# Fitting a minibinder to a plant glutathione peroxidase

The surface this binder covers is made mostly of loops, with exposed aromatic side chains and several positive charges. It belongs to a glutathione peroxidase from Solanales, and the 81-residue minibinder meets it with two helices and the loop between them.

Target sequence: MGASKSVPQKSIHEFTVKDIKGKDVDLSMYKGNVLLVVNVASKCGFTSTNYTQLTQLYNQYKDKGFEVLAFPCNQFLKQEPGTSQEAQEFACTRFQAEYPIFQKVRVNGPDTAPVYKFLKASKRGFLGSRIKWNFTKFLVDKDGKVIHRYGSTTPPLSIKADIEKAISEN

Starting binder: QTEEEIEEVEEQLEQDQAFLAFEQRQLERLLEVIQNGEEYDDDDDPFDNLFNLILEIRVLRKRIRRRRRRLRRLRLRRRLQ

Backbone model:
Amino acid sequence: MGASKSVPQKSIHEFTVKDIKGKDVDLSMYKGNVLLVVNVASKCGFTSTNYTQLTQLYNQYKDKGFEVLAFPCNQFLKQEPGTSQEAQEFACTRFQAEYPIFQKVRVNGPDTAPVYKFLKASKRGFLGSRIKWNFTKFLVDKDGKVIHRYGSTTPPLSIKADIEKAISEN
Amino acid sequence: QTEEEIEEVEEQLEQDQAFLAFEQRQLERLLEVIQNGEEYDDDDDPFDNLFNLILEIRVLRKRIRRRRRRLRRLRLRRRLQ
């Protein structure tokens, strides 16, 4: 009976990611929080709107069990060319991003970060699971299950009703 | 206050115009890569990349137009004061 049934992990809380210094962060620390997980880039035409509105969402809901988890990614026309630390500094100084920004990852191809393999397997996008561009968003409930996926052109503030619903659910 | 607002919008507009020029150069490079049949090293669909870059340029041009209109209004206010 060798083949494990490729049953995906049922929760984002089962994954470990790296912070900007390369230190392990166990995502089980976010149990009980609604999460918005976003691949980000500093040199994208959508950057200003997305970071501005992500910061607004964070500030509005951070004390209600909500967190933004941002992952810099350079795979879309190399629009995030710098280091993970430079990406964090850009977001923090230009957009007052006080939510976690992690080490840069790949989100497509054979070296896709394990957390992104989980996210993509949990919610498919338009025409498949592949991440299509910068600022693709996944909404994750308090139990670590992916409940929604949003494309690059979906502004963060348009997600407020889904966030509020997820926060109010047990 | 009007002068500070004018300077802020002028700086934002300069940054947007520089970024538009950068994105237009990215578009030229992408089209050159496609035209020359070069392999794309990111496992990305070049049509997805082209679509998204064109959309970014459109959004940026609209923002530049809005900021130009705001700047004209502020400069008029300054003259009338």

All structures and outcomes here are computed from models of the interface, not measured. Each candidate adds mutations to the template, the best binder so far, and is compared with it. Mutations are always in the binder.

## The aromatic patch and the K43 loop

What does E56F do in the binder's second helix?

Prediction: The modelled interaction gets far weaker, so E56 stays. The glutamate lies against target C44, G45, F46 and W133, and hydrogen-bonds to Q79, W133 and the G45 backbone. A phenyl ring cannot make those bonds, which is a likely cause, though the candidate has no reliable pose to inspect.

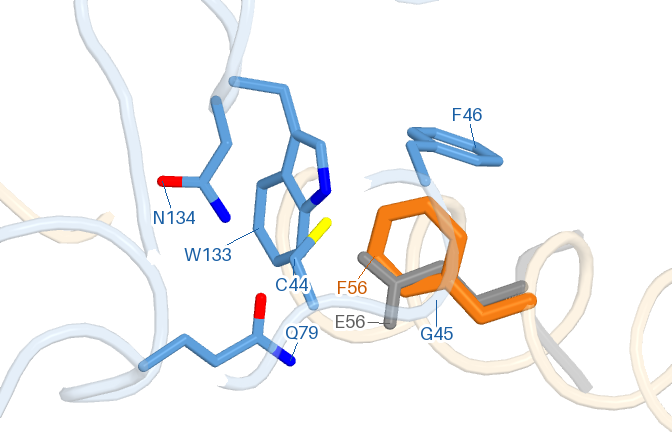
E56F laid onto the template's pose near target C44, G45, F46, Q79 and W133, with the old side chain gray, the new one orange and target residues blue. Only one of the repeated predictions is pictured each time, with dashes for its possible hydrogen bonds; the text follows the consensus of the predictions, so the two can differ.

What about N52Y, one turn away?

Prediction: Predicted affinity rises, and Y52 enters the template. Asparagine touches only W133 on the target, while tyrosine also reaches F46, K132 and S152. Its broad ring probably covers more of this aromatic patch. Binder D43 also comes to touch target N108.

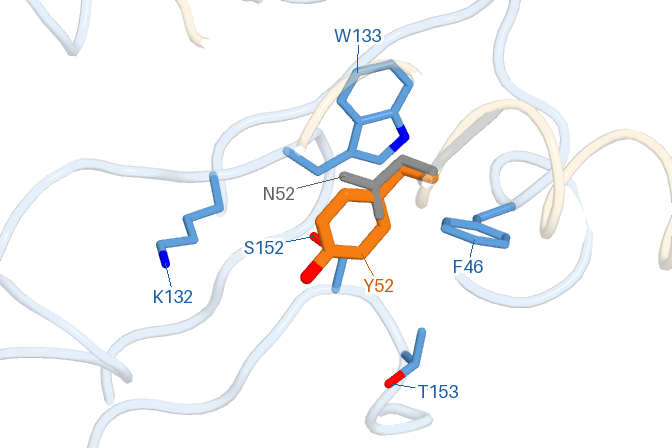
N52Y beside target F46, K132, W133 and S152.

How does F19L fare in the first helix?

Prediction: It strengthens the modelled interaction and is carried forward. Phenylalanine rests on target K43, C44 and G45, whereas leucine keeps only K43. However, binder F22 now meets K43 and binder L60 meets G45, although Y52 leaves target S152. The smaller side chain may let its neighbours settle closer.

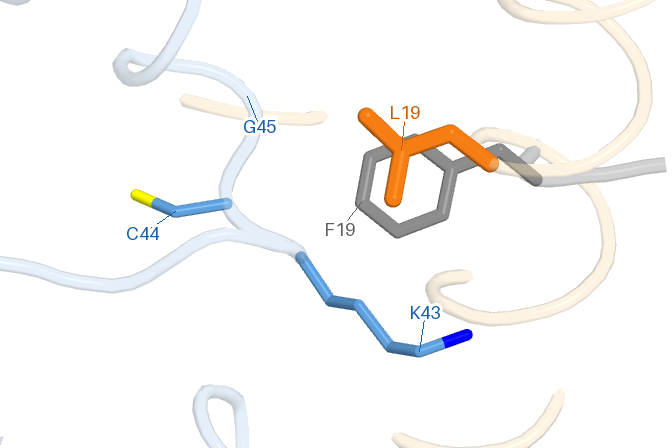
F19L with target K43, C44 and G45.

## Beside target L77 and W133

What happens with N49E?

Prediction: Predicted affinity holds about steady, and the template keeps N49. Both side chains lie against target L77 and W133, though binder E56 loses its packing on W133. The site seems to accept a longer polar residue, but the charge finds no partner.

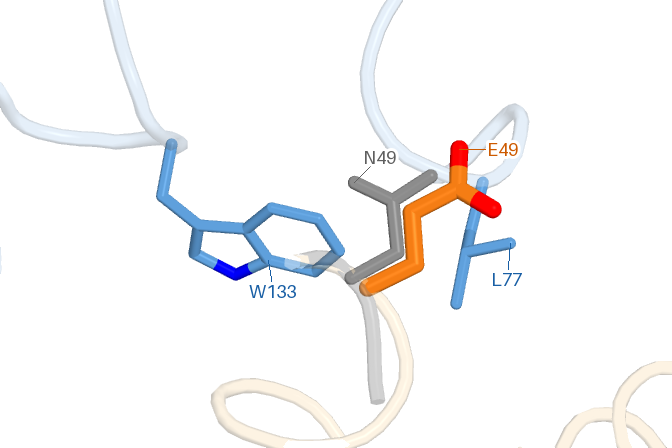
N49E next to target L77 and W133.

And N49V at the same position?

Prediction: Predicted affinity falls sharply, so N49 stays again. Valine still touches target L77 and W133, but in the first helix, binder F22 loses target K43 and binder Q26 loses its hydrogen bond to target Q79. The local contacts do not explain the drop. Unlike asparagine and glutamate, valine branches right next to the backbone and may shift how the helices sit.

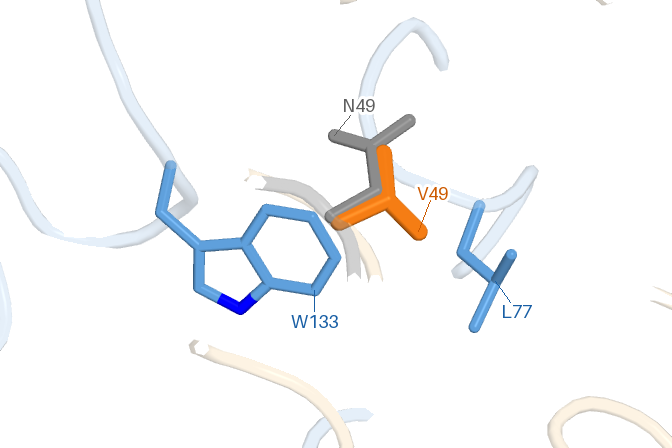
N49V next to target L77 and W133.

## The binder's loop and second helix

What comes of pairing D41P with R63Q?

Prediction: The modelled interaction gets stronger, and both join the template. In the loop, D41 only brushes target R106, and proline makes no lasting contact. In the helix, R63 grazes target G45 and S48, while glutamine grazes S48 and T49. Binder V59 gains contact with target F46 as L60 loses G45. These small shifts hardly explain the gain, and neither mutation can be credited alone.

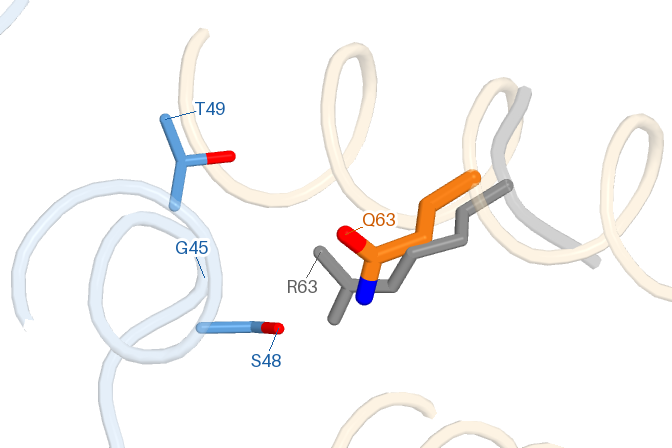
R63Q near target G45, S48 and T49.

How do E56D and V59H do together?

Prediction: Predicted affinity goes up, and both are kept. Aspartate retains glutamate's packing and its hydrogen bonds to target W133 and the G45 backbone. It gives up target Q79, which binder E23 picks up. Histidine keeps valine's contact with target F46 and adds a hydrogen bond to T49.

Nearby, binder D48 and L53 gain packing on target K132 and W133 respectively, while binder L55 leaves F46. The rearranged hydrogen bonds plausibly help, but the gain belongs to the pair.

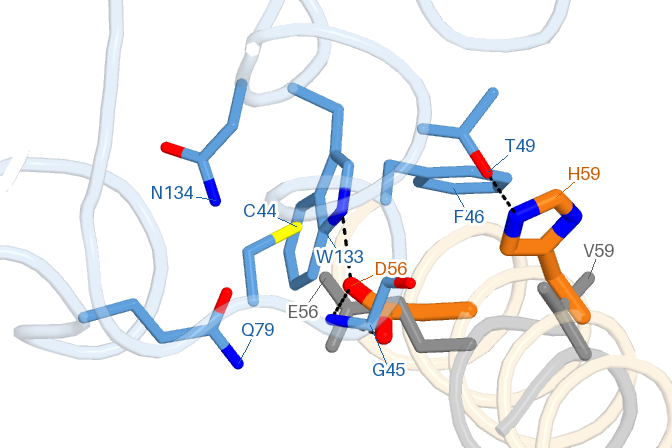
E56D and V59H among target C44, G45, F46, T49, Q79 and W133.

Does L53I change anything?

Prediction: The modelled interaction is essentially unchanged, and L53 remains. Both isomers sit on target L77 and W133, a natural place for an aliphatic side chain. Binder L55 regains target F46, while D56 and L60 lose target C44 and G45 respectively.

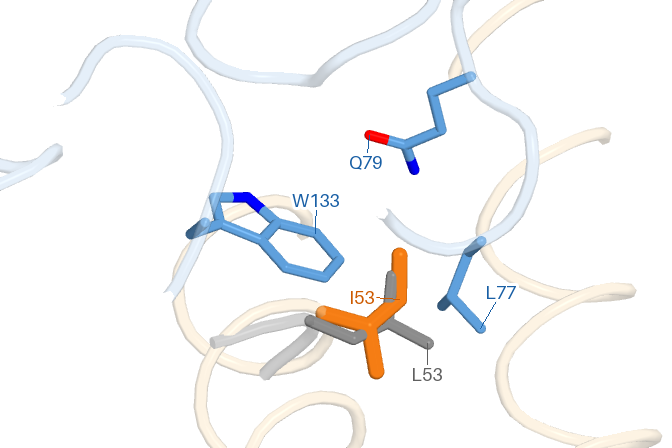
L53I with target L77, Q79 and W133.

What is the effect of H59I?

Prediction: Predicted affinity falls, so the template keeps H59. Isoleucine still touches target F46 but loses T49 and the hydrogen bond to it. Binder L53 and D56 also lose packing on target W133, and E23 loses its bond to Q79. Histidine probably suits this spot because it serves both an aromatic and a hydroxyl neighbour.

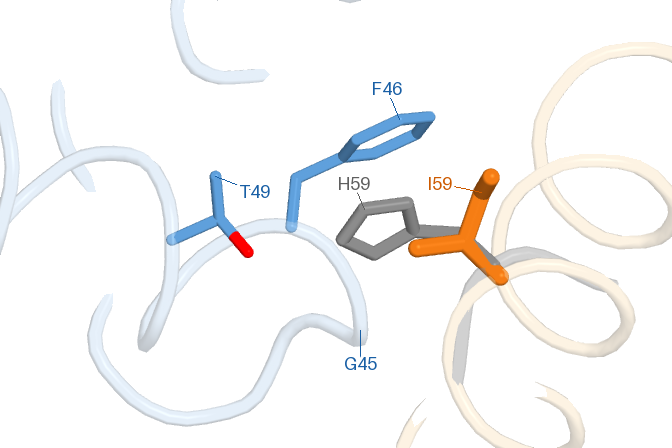
H59I near target G45, F46 and T49.

## Around target K43

How does L19D fare opposite a lysine?

Prediction: The modelled interaction weakens, and L19 stays. Leucine packs against target K43, but aspartate holds no stable contact despite the complementary charge. Binder L53 loses target W133 and D56 loses C44, although L55 gains F46 and Q63 bonds to T49. Nonpolar contact with the lysine seems more useful here than a short acid.

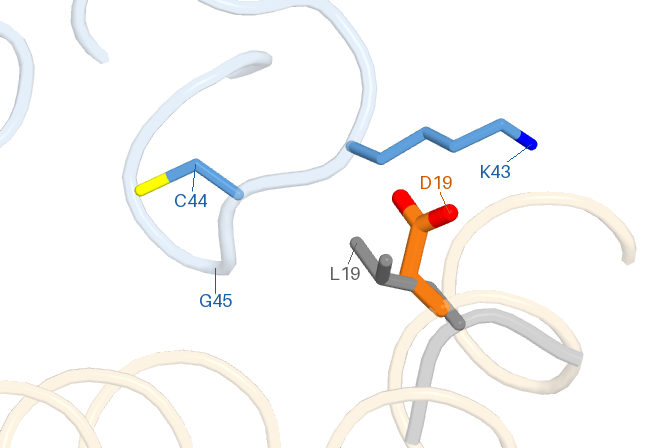
L19D with target K43, C44 and G45.

What if L19M is combined with Y52M?

Prediction: Predicted affinity is about level, and neither is adopted. M19 keeps target K43 and adds C44, while M52 touches K132 and W133 just as tyrosine does. Binder Q63 bonds to target T49, and D56 loses C44. Flexible, nonpolar methionine may substitute at both sites, though opposing effects could be cancelling.

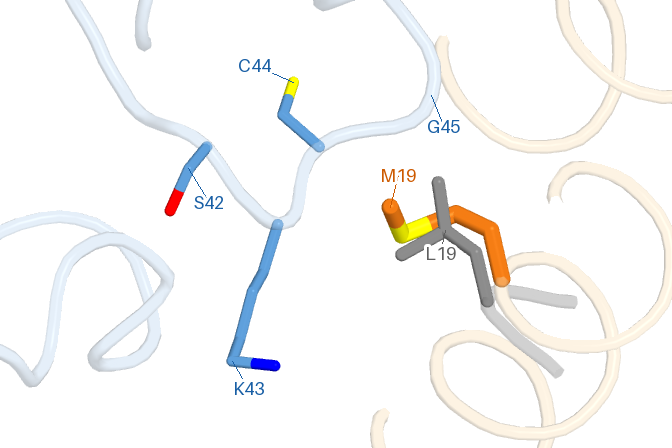
L19M near target S42, K43, C44 and G45.

## The rim of the interface

What does D43W do in the binder's loop?

Prediction: The modelled interaction stays about as strong, and D43 is retained. Aspartate forms a salt bridge with target R106 and touches G109. Tryptophan gives up the bridge and spreads over Q75, N108, G109 and P110, while binder D48 loses packing on target K132. The wider coverage may merely offset those losses.

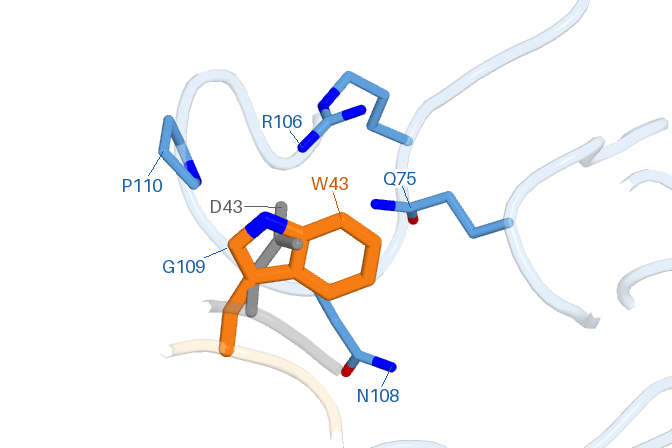
D43W among target Q75, R106, N108, G109 and P110.

What about R66L, late in the second helix?

Prediction: Predicted affinity hardly moves, so R66 stays. Arginine only skims target T49, and leucine has no persistent contact, so there is probably little to lose. Binder Q63 gains a hydrogen bond to T49 with no evident benefit.

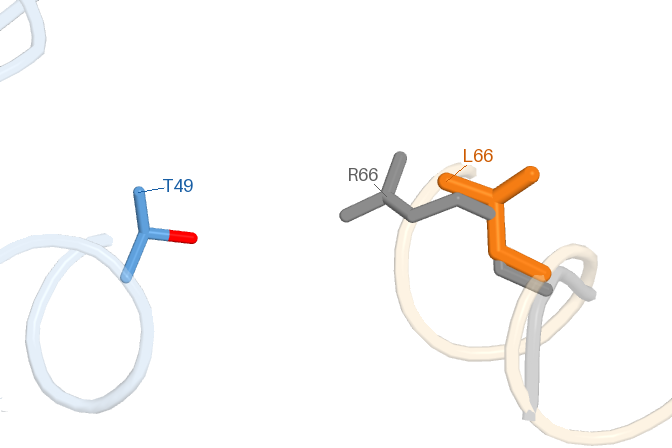
R66L near target T49.

## The face of target W133

What happens when Y52D and L53Y arrive together?

Prediction: Predicted affinity drops steeply, and both are left out. In the template, Y52 covers target K132 and W133, and L53 covers L77 and W133. The candidate yields no trustworthy pose. Aspartate may strip away nonpolar cover, or tyrosine may crowd the leucine's space, but the two effects cannot be separated.

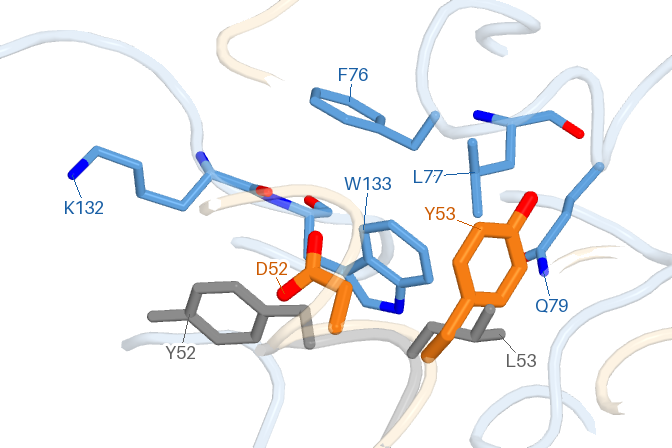
Y52D and L53Y laid onto the template's pose near target F76, L77, Q79, K132 and W133.

## Opposite target R94

How does Q15E do in the first helix?

Prediction: The modelled interaction is much the same, and Q15 remains. Glutamine packs against target R94 and hydrogen-bonds to it, while glutamate forms a salt bridge instead. At the edge of an interface, water may blunt the advantage of a charge pair.

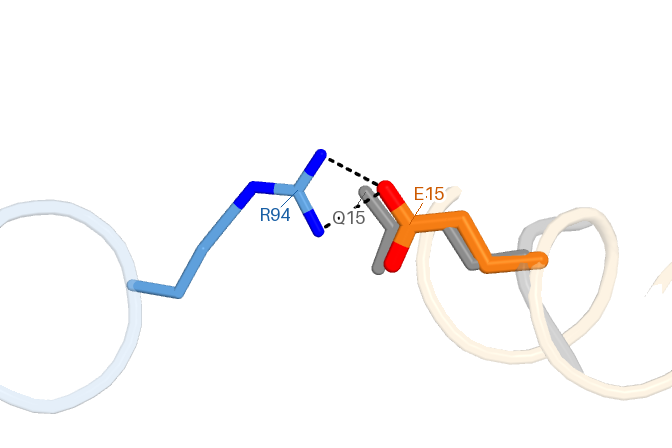
Q15E opposite target R94.

## The whole interface

The best design carries F19L, D41P, N52Y, E56D, V59H and R63Q. Its predicted interaction is far stronger than the starting binder's, and its interface is modelled with confidence.

Final binder: QTEEEIEEVEEQLEQDQALLAFEQRQLERLLEVIQNGEEYPDDDDPFDNLFYLILDIRHLRKQIRRRRRRLRRLRLRRRLQ

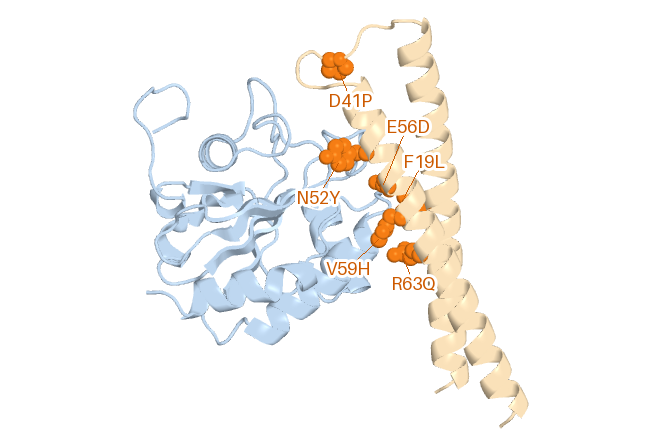
The final complex, with the target pale blue, the binder pale orange and side chains that differ from the start as orange spheres.

## What the predictions favor

At the centre, the predictions favor an acid at binder position 56, hydrogen-bonded to target W133 and the G45 backbone. Around it they favor a large, mostly nonpolar residue such as tyrosine at 52, leucine or isoleucine at 53, and asparagine or glutamate at 49. Histidine suits 59, where it spans target F46 and T49, and a medium-sized nonpolar residue suits 19, against target K43.

Polar binder residues complete the modelled interface: E23 and Q26 bond to target Q79 and nearby backbone, D48 pairs with R130 and K132, and R67 bonds to S48. These were not varied, so their importance is untested. Binder positions 15, 43 and 66 tolerate the substitutions tried.

The predictions argue most strongly against phenylalanine at 56, valine at 49, and aspartate at 52 combined with tyrosine at 53. They also disfavor aspartate at 19 and isoleucine at 59.